Designing a minibinder against a DUF86 domain-containing protein

The target, a DUF86 domain-containing protein from Actinomycetota, or possibly one domain of it: MVRRPPGPAHPGPRVRGTDRPPGLGVIDPGRVRAKLRLLRRYRARLARLAALPRETYVAEHDFEGRYAVQAAAQACLYLANHVIASEGWPPAADFRDSFSRLEEQAVIDAELAERMRALAGQRNLLVHLYGEVDDALVHAFLQDGLADLDRFARAVAALMDEPPSQ

The starting design, a 66-residue minibinder: MKKEYKDYTFEELVDLASKNPQVLFEVVQKSGEDPDFSTKKAFKKFVREHYEELLKALNEFLNSQQ

Predicted starting complex, target first:
Amino acid sequence: MVRRPPGPAHPGPRVRGTDRPPGLGVIDPGRVRAKLRLLRRYRARLARLAALPRETYVAEHDFEGRYAVQAAAQACLYLANHVIASEGWPPAADFRDSFSRLEEQAVIDAELAERMRALAGQRNLLVHLYGEVDDALVHAFLQDGLADLDRFARAVAALMDEPPSQ
Amino acid sequence: MKKEYKDYTFEELVDLASKNPQVLFEVVQKSGEDPDFSTKKAFKKFVREHYEELLKALNEFLNSQQ
């Protein structure tokens, strides 16, 4: 019998315990590791940008920052959706909802979930805007948002460390 | 008014790619490259090298936003 993490609040609808189909509820470690590496690369680039004075960032590094934030957000959304699908949890309606699903299942706590939903909102702003990008706002996000990327990466990595069924 | 496939100039494409990093991200991923965007010169170099892919991807994306 596979022991589940203590994510679900109530395991009430579990009707069977003896067998599971292969692949159901199994995280793909290779895909997760690849996306975690991508996230760490962009997190490192964002850390260098965060250390720049705002005016230097806006004048010289705005294109780099826009791209790196998008790439980091995409890696986080890929990871969230991979976990949701692999566990068979209710599908998310949109990118913000992906982090709500992870909160419901205790993969991330409520504070981190709120901050990740804010990241998804900023990513959606960049995806849907054709007009202006406020690069000073992007730089401001970098001052507080990088720690949230680290916390999210650790939460996902912890799922990979749970042993599979014997 | 019906939107058409637009043959953006190089400078227009640079501007559109900078404002639509989600489209740029897809082109970068398909290229297998890890471009250095630390300067605008490097950013423009990537756009020049991938002009046709970006032109197609940005036309498809912008037309889907109708």

The site is mostly helical. The target presents aromatic Phe63 and Tyr67, basic Arg41, Arg45 and Arg66, acidic Asp62 and Glu64, and polar Gln70 and Gln74, with loop residues between Arg123 and Val133 alongside. All structures and outcomes here come from computer prediction, and real binding may differ. Each step mutates the best design so far, initially the starting design.

Step 1. Might L24I/Q65P weaken the binder's hold on the target? Result: Yes, it is predicted to be weaker, and is set aside. In the binder's second helix, Ile24 rests against target Tyr67 just as Leu24 does, while position 65, ending the third helix, has no lasting contact as Gln or Pro. The contacts do not explain the loss, though both new residues are less suited to helices.

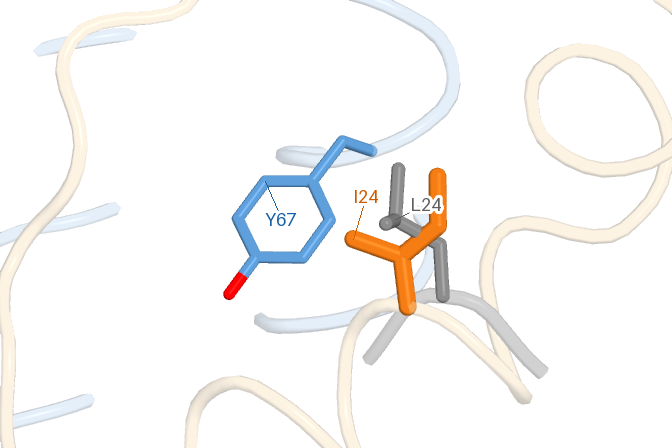
L24I beside target Tyr67, with the old side chain gray, the new one orange and the target's residues blue. Dashes in these pictures mark polar contacts in a single prediction; the description keeps to bonds found in a majority of the models.

Step 2. Is the K40R/Q65R variant a poorer binder than the best design so far? Result: Yes, far poorer in the prediction, with no reliable placement on the target. Binder Lys40, in the third helix, forms a salt bridge with target Asp62 and lies against Phe63. Arginine keeps the charge, but its broader tip may not fit there. Binder Gln65 has no steady contact to lose, yet its mutation could also contribute.

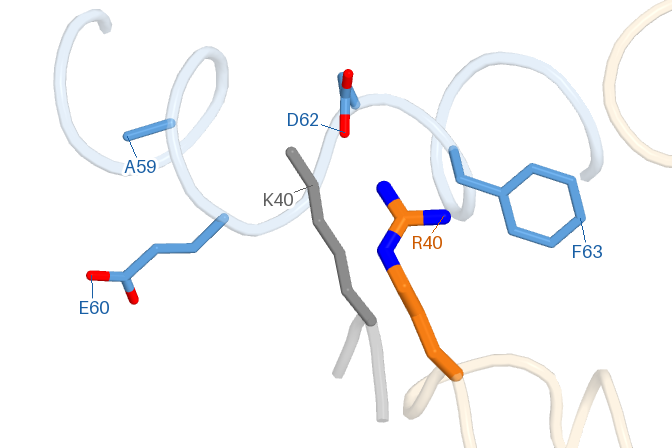
K40R with target Ala59, Glu60, Asp62 and Phe63.

Step 3. Does L24R/F43M retain, exceed or fall short of the binding of the best design so far? Result: It is predicted to fall far short, and its position on the target becomes uncertain. Binder Leu24 covers target Tyr67, and binder Phe43, in the third helix, meets target Phe63. Putting a charge at one hydrophobic contact and removing a ring from the other could each be costly.

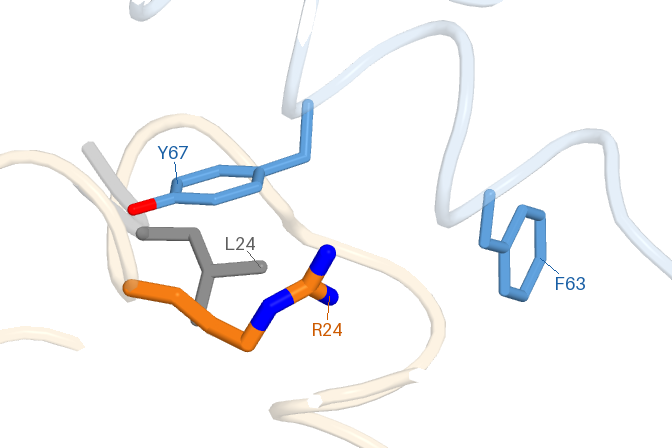
L24R with target Phe63 and Tyr67.

Step 4. Would S18T/F37Y make this a weaker binder? Result: Yes, much weaker by prediction, with no dependable bound arrangement. Binder Ser18, in the first helix, touches target Phe63 and hydrogen-bonds to Arg66 through both side chain and backbone. Binder Phe37, in a loop, lies against target Glu64 and Tyr67. The added methyl and hydroxyl groups are small, so one or both positions may have little room to spare.

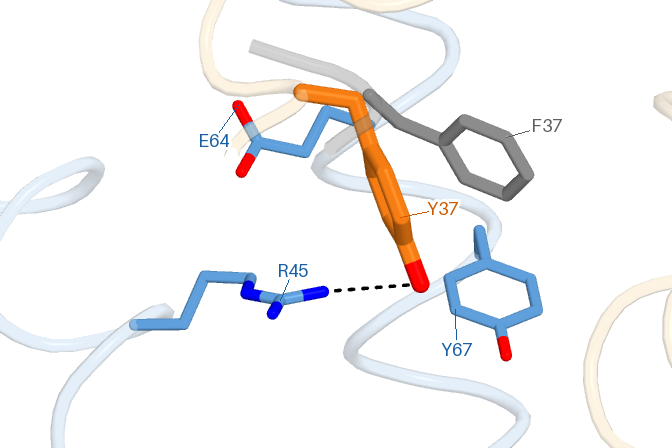
F37Y with target Arg45, Glu64 and Tyr67.

Step 5. Is K19E/Q22M a poorer binder than the best design so far? Result: No, its predicted binding is about equivalent, and it is not adopted. Binder Lys19, in the first helix, only grazes the target, as does Glu19. In the second helix, Met22 exchanges Gln22's packing against target Gln70 and Val127 for light contact with Gln70 and Arg123. Binder Asp36 also ends up near the like-charged target Glu64. Neither original side chain appears essential at this stage.

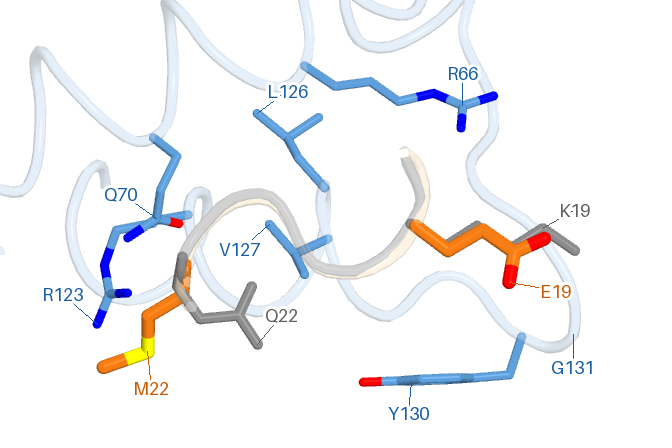
K19E and Q22M with target Arg66, Gln70, Arg123, Leu126, Val127, Tyr130 and Gly131.

Step 6. Does Q29D/F37Y match, exceed or fall short of the best design so far? Result: Its computed binding falls far short, and no trustworthy complex emerges. Binder Gln29, in the second helix, merely brushes target Lys35. Tyrosine at binder position 37 has now accompanied two large losses with different partners, which suggests, without isolating the cause, that an extra hydroxyl is unwelcome near target Tyr67.

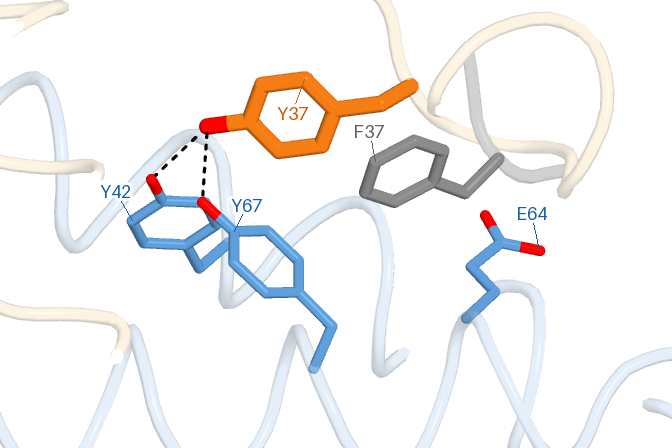
F37Y with target Tyr42, Glu64 and Tyr67.

Step 7. Might L24M/Q65I weaken binding? Result: No, it is predicted to be stronger, and becomes the best design so far. Binder Met24 keeps the contact with target Tyr67, where its flexible, unbranched chain may settle more easily. Binder Ile65 lightly touches target Val127, His128 and Tyr130, whereas Gln65 has no steady partner. Elsewhere, binder Val14 gains contact with target Phe63, binder Lys19 reaches target Val133, and binder Asp36 forms a salt bridge with target Arg45. The two mutations share the credit.

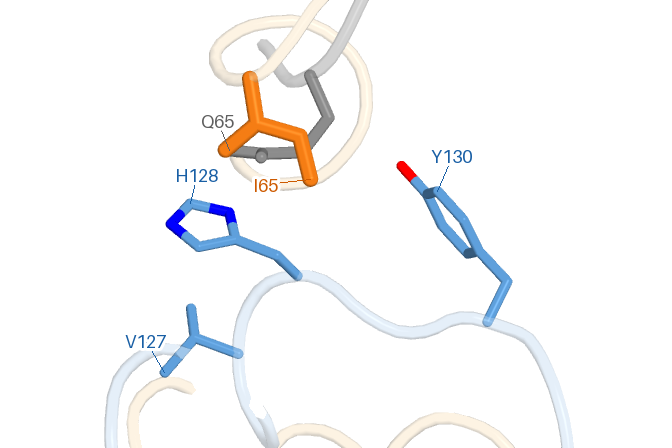
Q65I with target Val127, His128 and Tyr130.

Step 8. Is P21R/V28A a poorer binder than the design carrying Met24 and Ile65? Result: Yes, it is expected to be far poorer, and cannot be placed with confidence. Binder Pro21 opens the second helix, nestled against target Arg66, Tyr67 and Gln70, and binder Val28 also meets Tyr67. Arginine would bring a long, positive side chain near target Arg66, while alanine would cover less of the tyrosine ring. Either could be responsible.

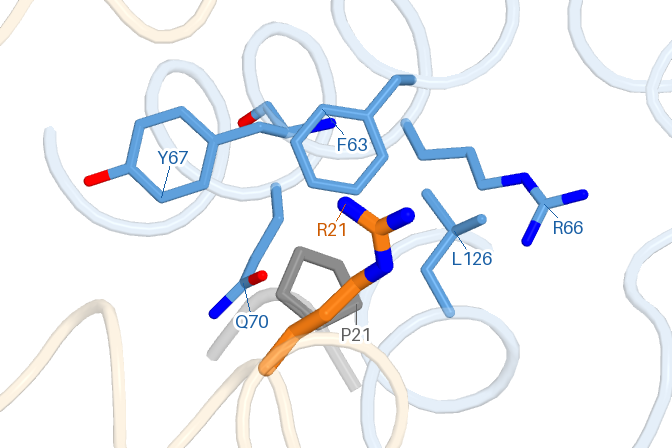
P21R with target Phe63, Arg66, Tyr67, Gln70 and Leu126.

Step 9. Does F43D/I65S retain, exceed or fall short of the current binding? Result: It falls far short in the prediction. Binder Asp43 still meets target Phe63, but offers a carboxylate in place of a ring, probably a poor match. Binder Ser65 loses Ile65's light contacts. Despite some new contacts with target Arg45 and Phe63, binder Val14 leaves Phe63, binder Lys19 leaves target Val133, and binder Ser18 loses a hydrogen bond to target Arg66.

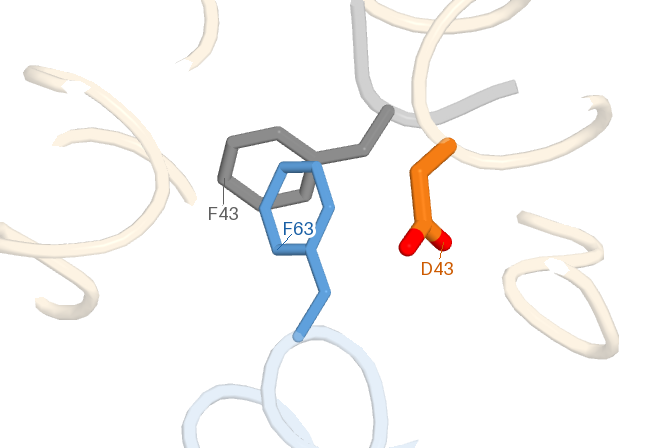
F43D beside target Phe63.

Step 10. Would V14M/L62M make this a weaker binder? Result: Yes, much weaker, as modelled. Binder Val14, in the first helix, sits against target Phe63, which Met14 only skims. In the binder's third helix, Met62 loses Leu62's contact with target Tyr130. Binder Lys19 and Pro21 find new partners in the target's loop, but binder Ser18 again loses a hydrogen bond to target Arg66. Shape seems to matter here, since both replacements remain hydrophobic.

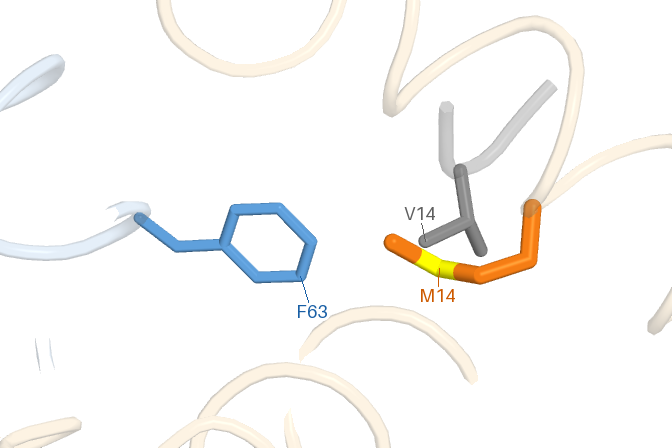
V14M beside target Phe63.

Step 11. Is K19R/F61P a poorer binder than the best design so far? Result: Yes, it is predicted to be far poorer. Binder Lys19 now hydrogen-bonds to the backbone of target Gly131 and leans on Val133, whereas Arg19 only brushes Arg66, Leu126 and His128. Binder Pro61 loses Phe61's contact with target Val127 and may disrupt the third helix. Glu19 was tolerated earlier, though before these lysine contacts formed, so proline is a plausible but unproven culprit.

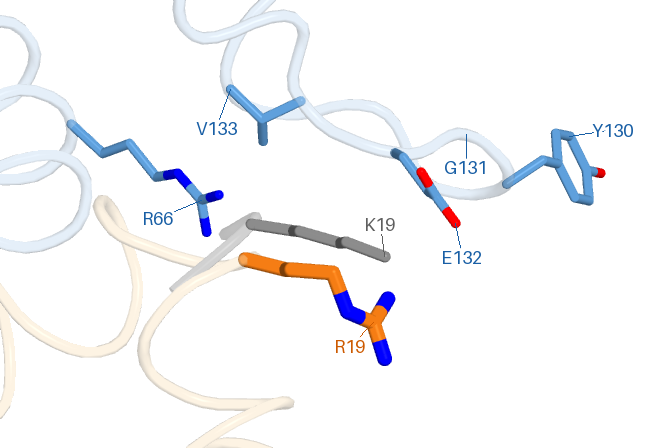
K19R with target Arg66, Tyr130, Gly131, Glu132 and Val133.

Step 12. Does I65L/Q66M retain, exceed or fall short of the current binding? Result: It roughly retains the predicted binding, and the best design so far stands. Binder Leu65 gives up Ile65's glancing contacts with target Val127, His128 and Tyr130, and the binder's terminal residue has no steady partner as Gln66 or Met66. Those light contacts therefore seem to contribute little.

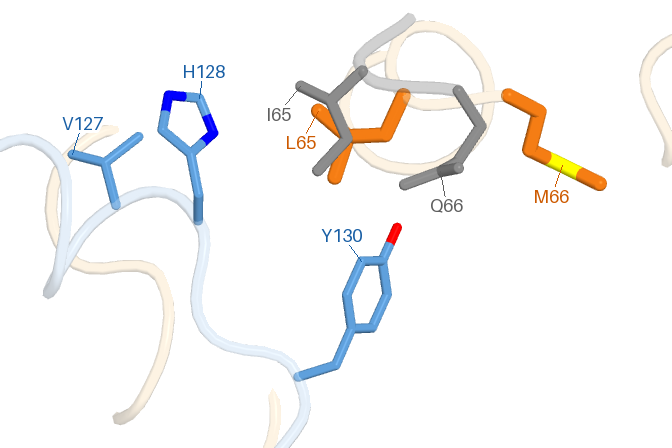
I65L and Q66M with target Val127, His128 and Tyr130.

Step 13. Might M24I/F37Q weaken binding? Result: Yes, it is predicted to be much weaker, with no reliable docking. Binder Met24 and Phe37 both press against target Tyr67. Glutamine replaces an aromatic partner with a polar amide, and isoleucine at position 24 already featured in a loss in step 1. Changing two neighbors of this tyrosine together may leave it poorly covered.

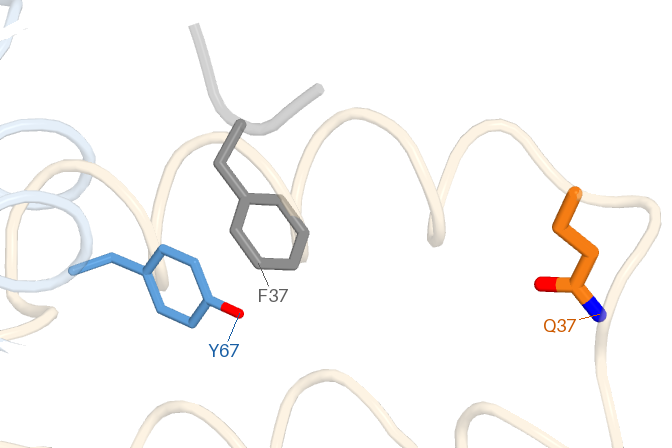
F37Q near target Tyr67, with the variant superimposed on the earlier design.

Step 14. Is F25H/A42E a poorer binder than the best design so far? Result: Yes, its computed binding is poorer. In the binder's second helix, His25 meets the same target residues as Phe25, namely Tyr67, Ala71 and Gln74, but its smaller, more polar ring may fill the space less well. Binder position 42, in the third helix, has no steady contact as Ala or Glu. Binder Val14 also loses target Phe63, and binder Asp36 loses its salt bridge with target Arg45.

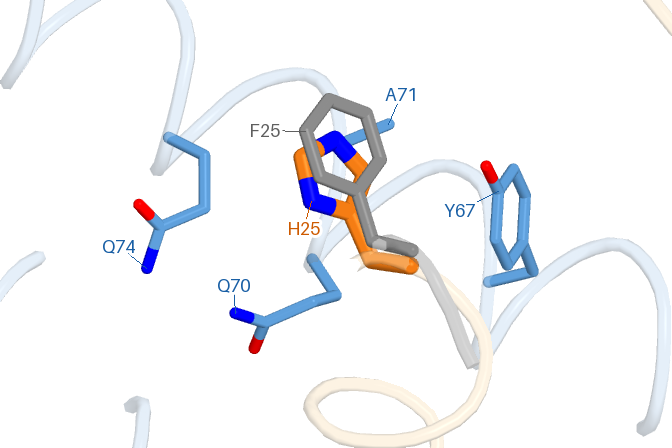
F25H with target Tyr67, Gln70, Ala71 and Gln74.

Step 15. Does Q22F/F25Y retain, exceed or fall short of the current binding? Result: It is predicted to exceed it, and becomes the best design so far. Binder Tyr25 keeps a six-membered ring against target Tyr67, Ala71 and Gln74. Where binder Gln22 meets target Gln70 and Val127, Phe22 lies against Arg123 and Asn124, its backbone hydrogen-bonding to the latter. Binder Asn20 also bonds to target Asn124, while binder Lys19 shifts its packing to target Glu132 and pairs backbones with Val133. Closer engagement of this loop may explain the gain, though neither mutation is tested alone.

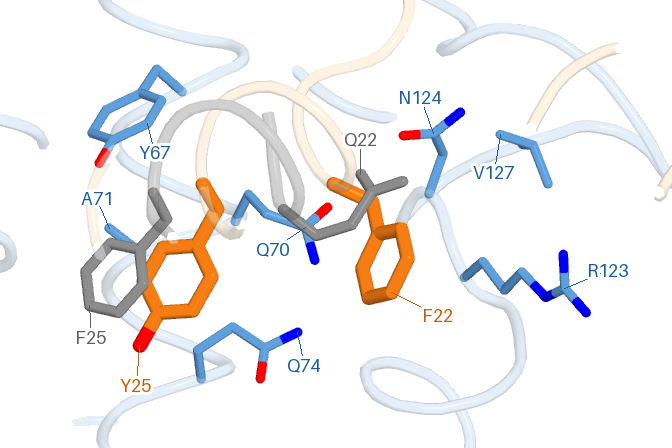
F25Y and Q22F with target Tyr67, Gln70, Ala71, Gln74, Arg123, Asn124 and Val127.

Step 16. Would F37H/F43E weaken the design that now includes Phe22 and Tyr25? Result: Yes, greatly in the prediction, leaving its placement in doubt. Binder Phe37 and Phe43 face target Tyr67 and Phe63, respectively. Histidine and glutamate make both contacts more polar, and Glu43 adds negative charge to a binder facing an already acidic stretch of the target. The result fits a preference for nonpolar rings at these positions.

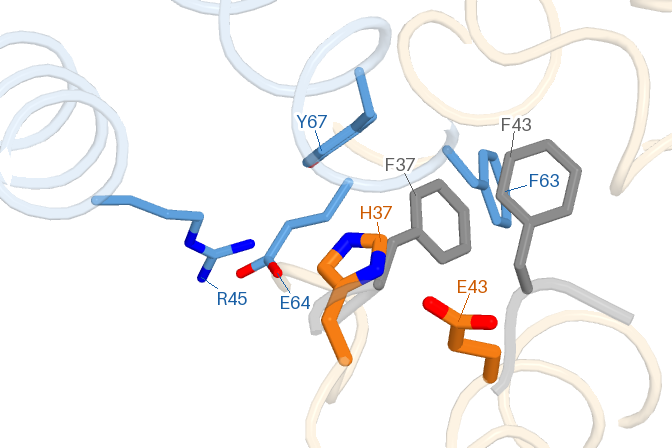
F37H and F43E with target Arg45, Phe63, Glu64 and Tyr67.

Step 17. Is N20E/K40A a poorer binder than the best design so far? Result: Yes, it is predicted to be far poorer. In the loop after the binder's first helix, Glu20 loses Asn20's hydrogen bond to target Asn124. Binder Ala40 still touches target Phe63, but lacks Lys40's salt bridge to Asp62, hydrogen bond to the Ala59 backbone and contact with Glu60. The backbone pairing of binder Lys19 with target Val133 also disappears. Losing polar anchors on two parts of the site probably accounts for the drop.

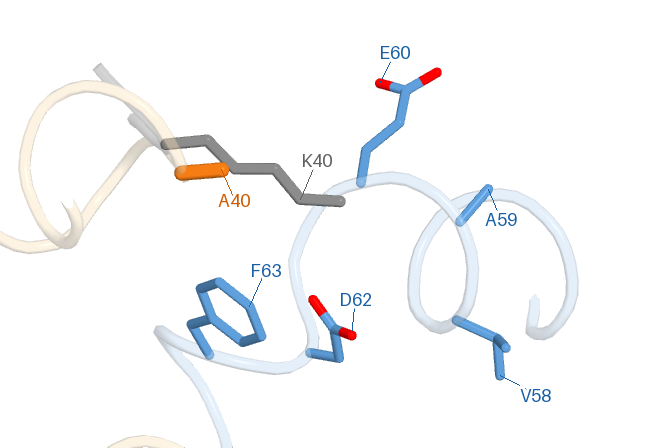
K40A with target Val58, Ala59, Glu60, Asp62 and Phe63.

The best design overall comes from step 15 and carries Q22F/L24M/F25Y/Q65I. It is predicted to bind far better than the starting design, with a confidently modelled interface.

Its sequence: MKKEYKDYTFEELVDLASKNPFVMYEVVQKSGEDPDFSTKKAFKKFVREHYEELLKALNEFLNSIQ

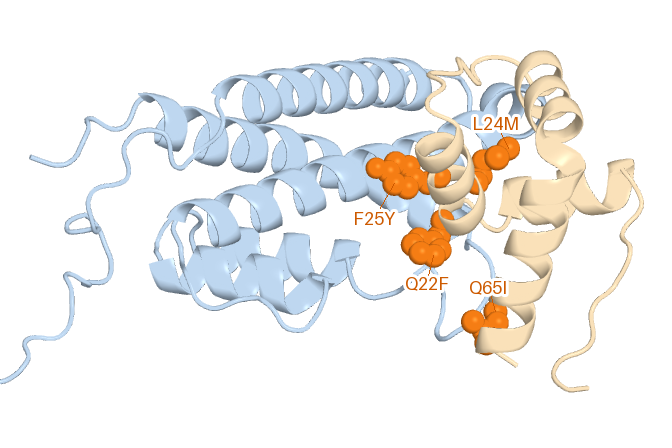
The whole final complex, with the target pale blue, the binder pale orange and the side chains that differ from the start as orange spheres.

What does this target want from a binder? Since mutations come in pairs, single-position preferences are inferences, but the predictions favor close cover of two aromatic residues. Target Tyr67 is met by binder Met24, Val28, Phe37 and a large ring at position 25, Phe or Tyr. Target Phe63 is met by binder Val14, Ser18, Lys40 and Phe43.

Around this core, the predictions favor well-placed polar partners: binder Lys40 for target Asp62, binder Asp34 and Asp36 for target Arg41 and Arg45, and binder Ser18, with compact Pro21 nearby, for target Arg66. At the target's loop, they favor an aromatic residue at binder position 22 and hydrogen bonds from binder Lys19 and Asn20. Binder Phe61 also lies against target Arg123 and Asn124, and binder Ser64 bonds to Arg123.

The predictions argue against replacing binder Phe37, Lys40 or Phe43, even conservatively, against isoleucine or arginine at position 24, and against proline in the third helix. The binder's last two residues appear to need no particular contact with the target.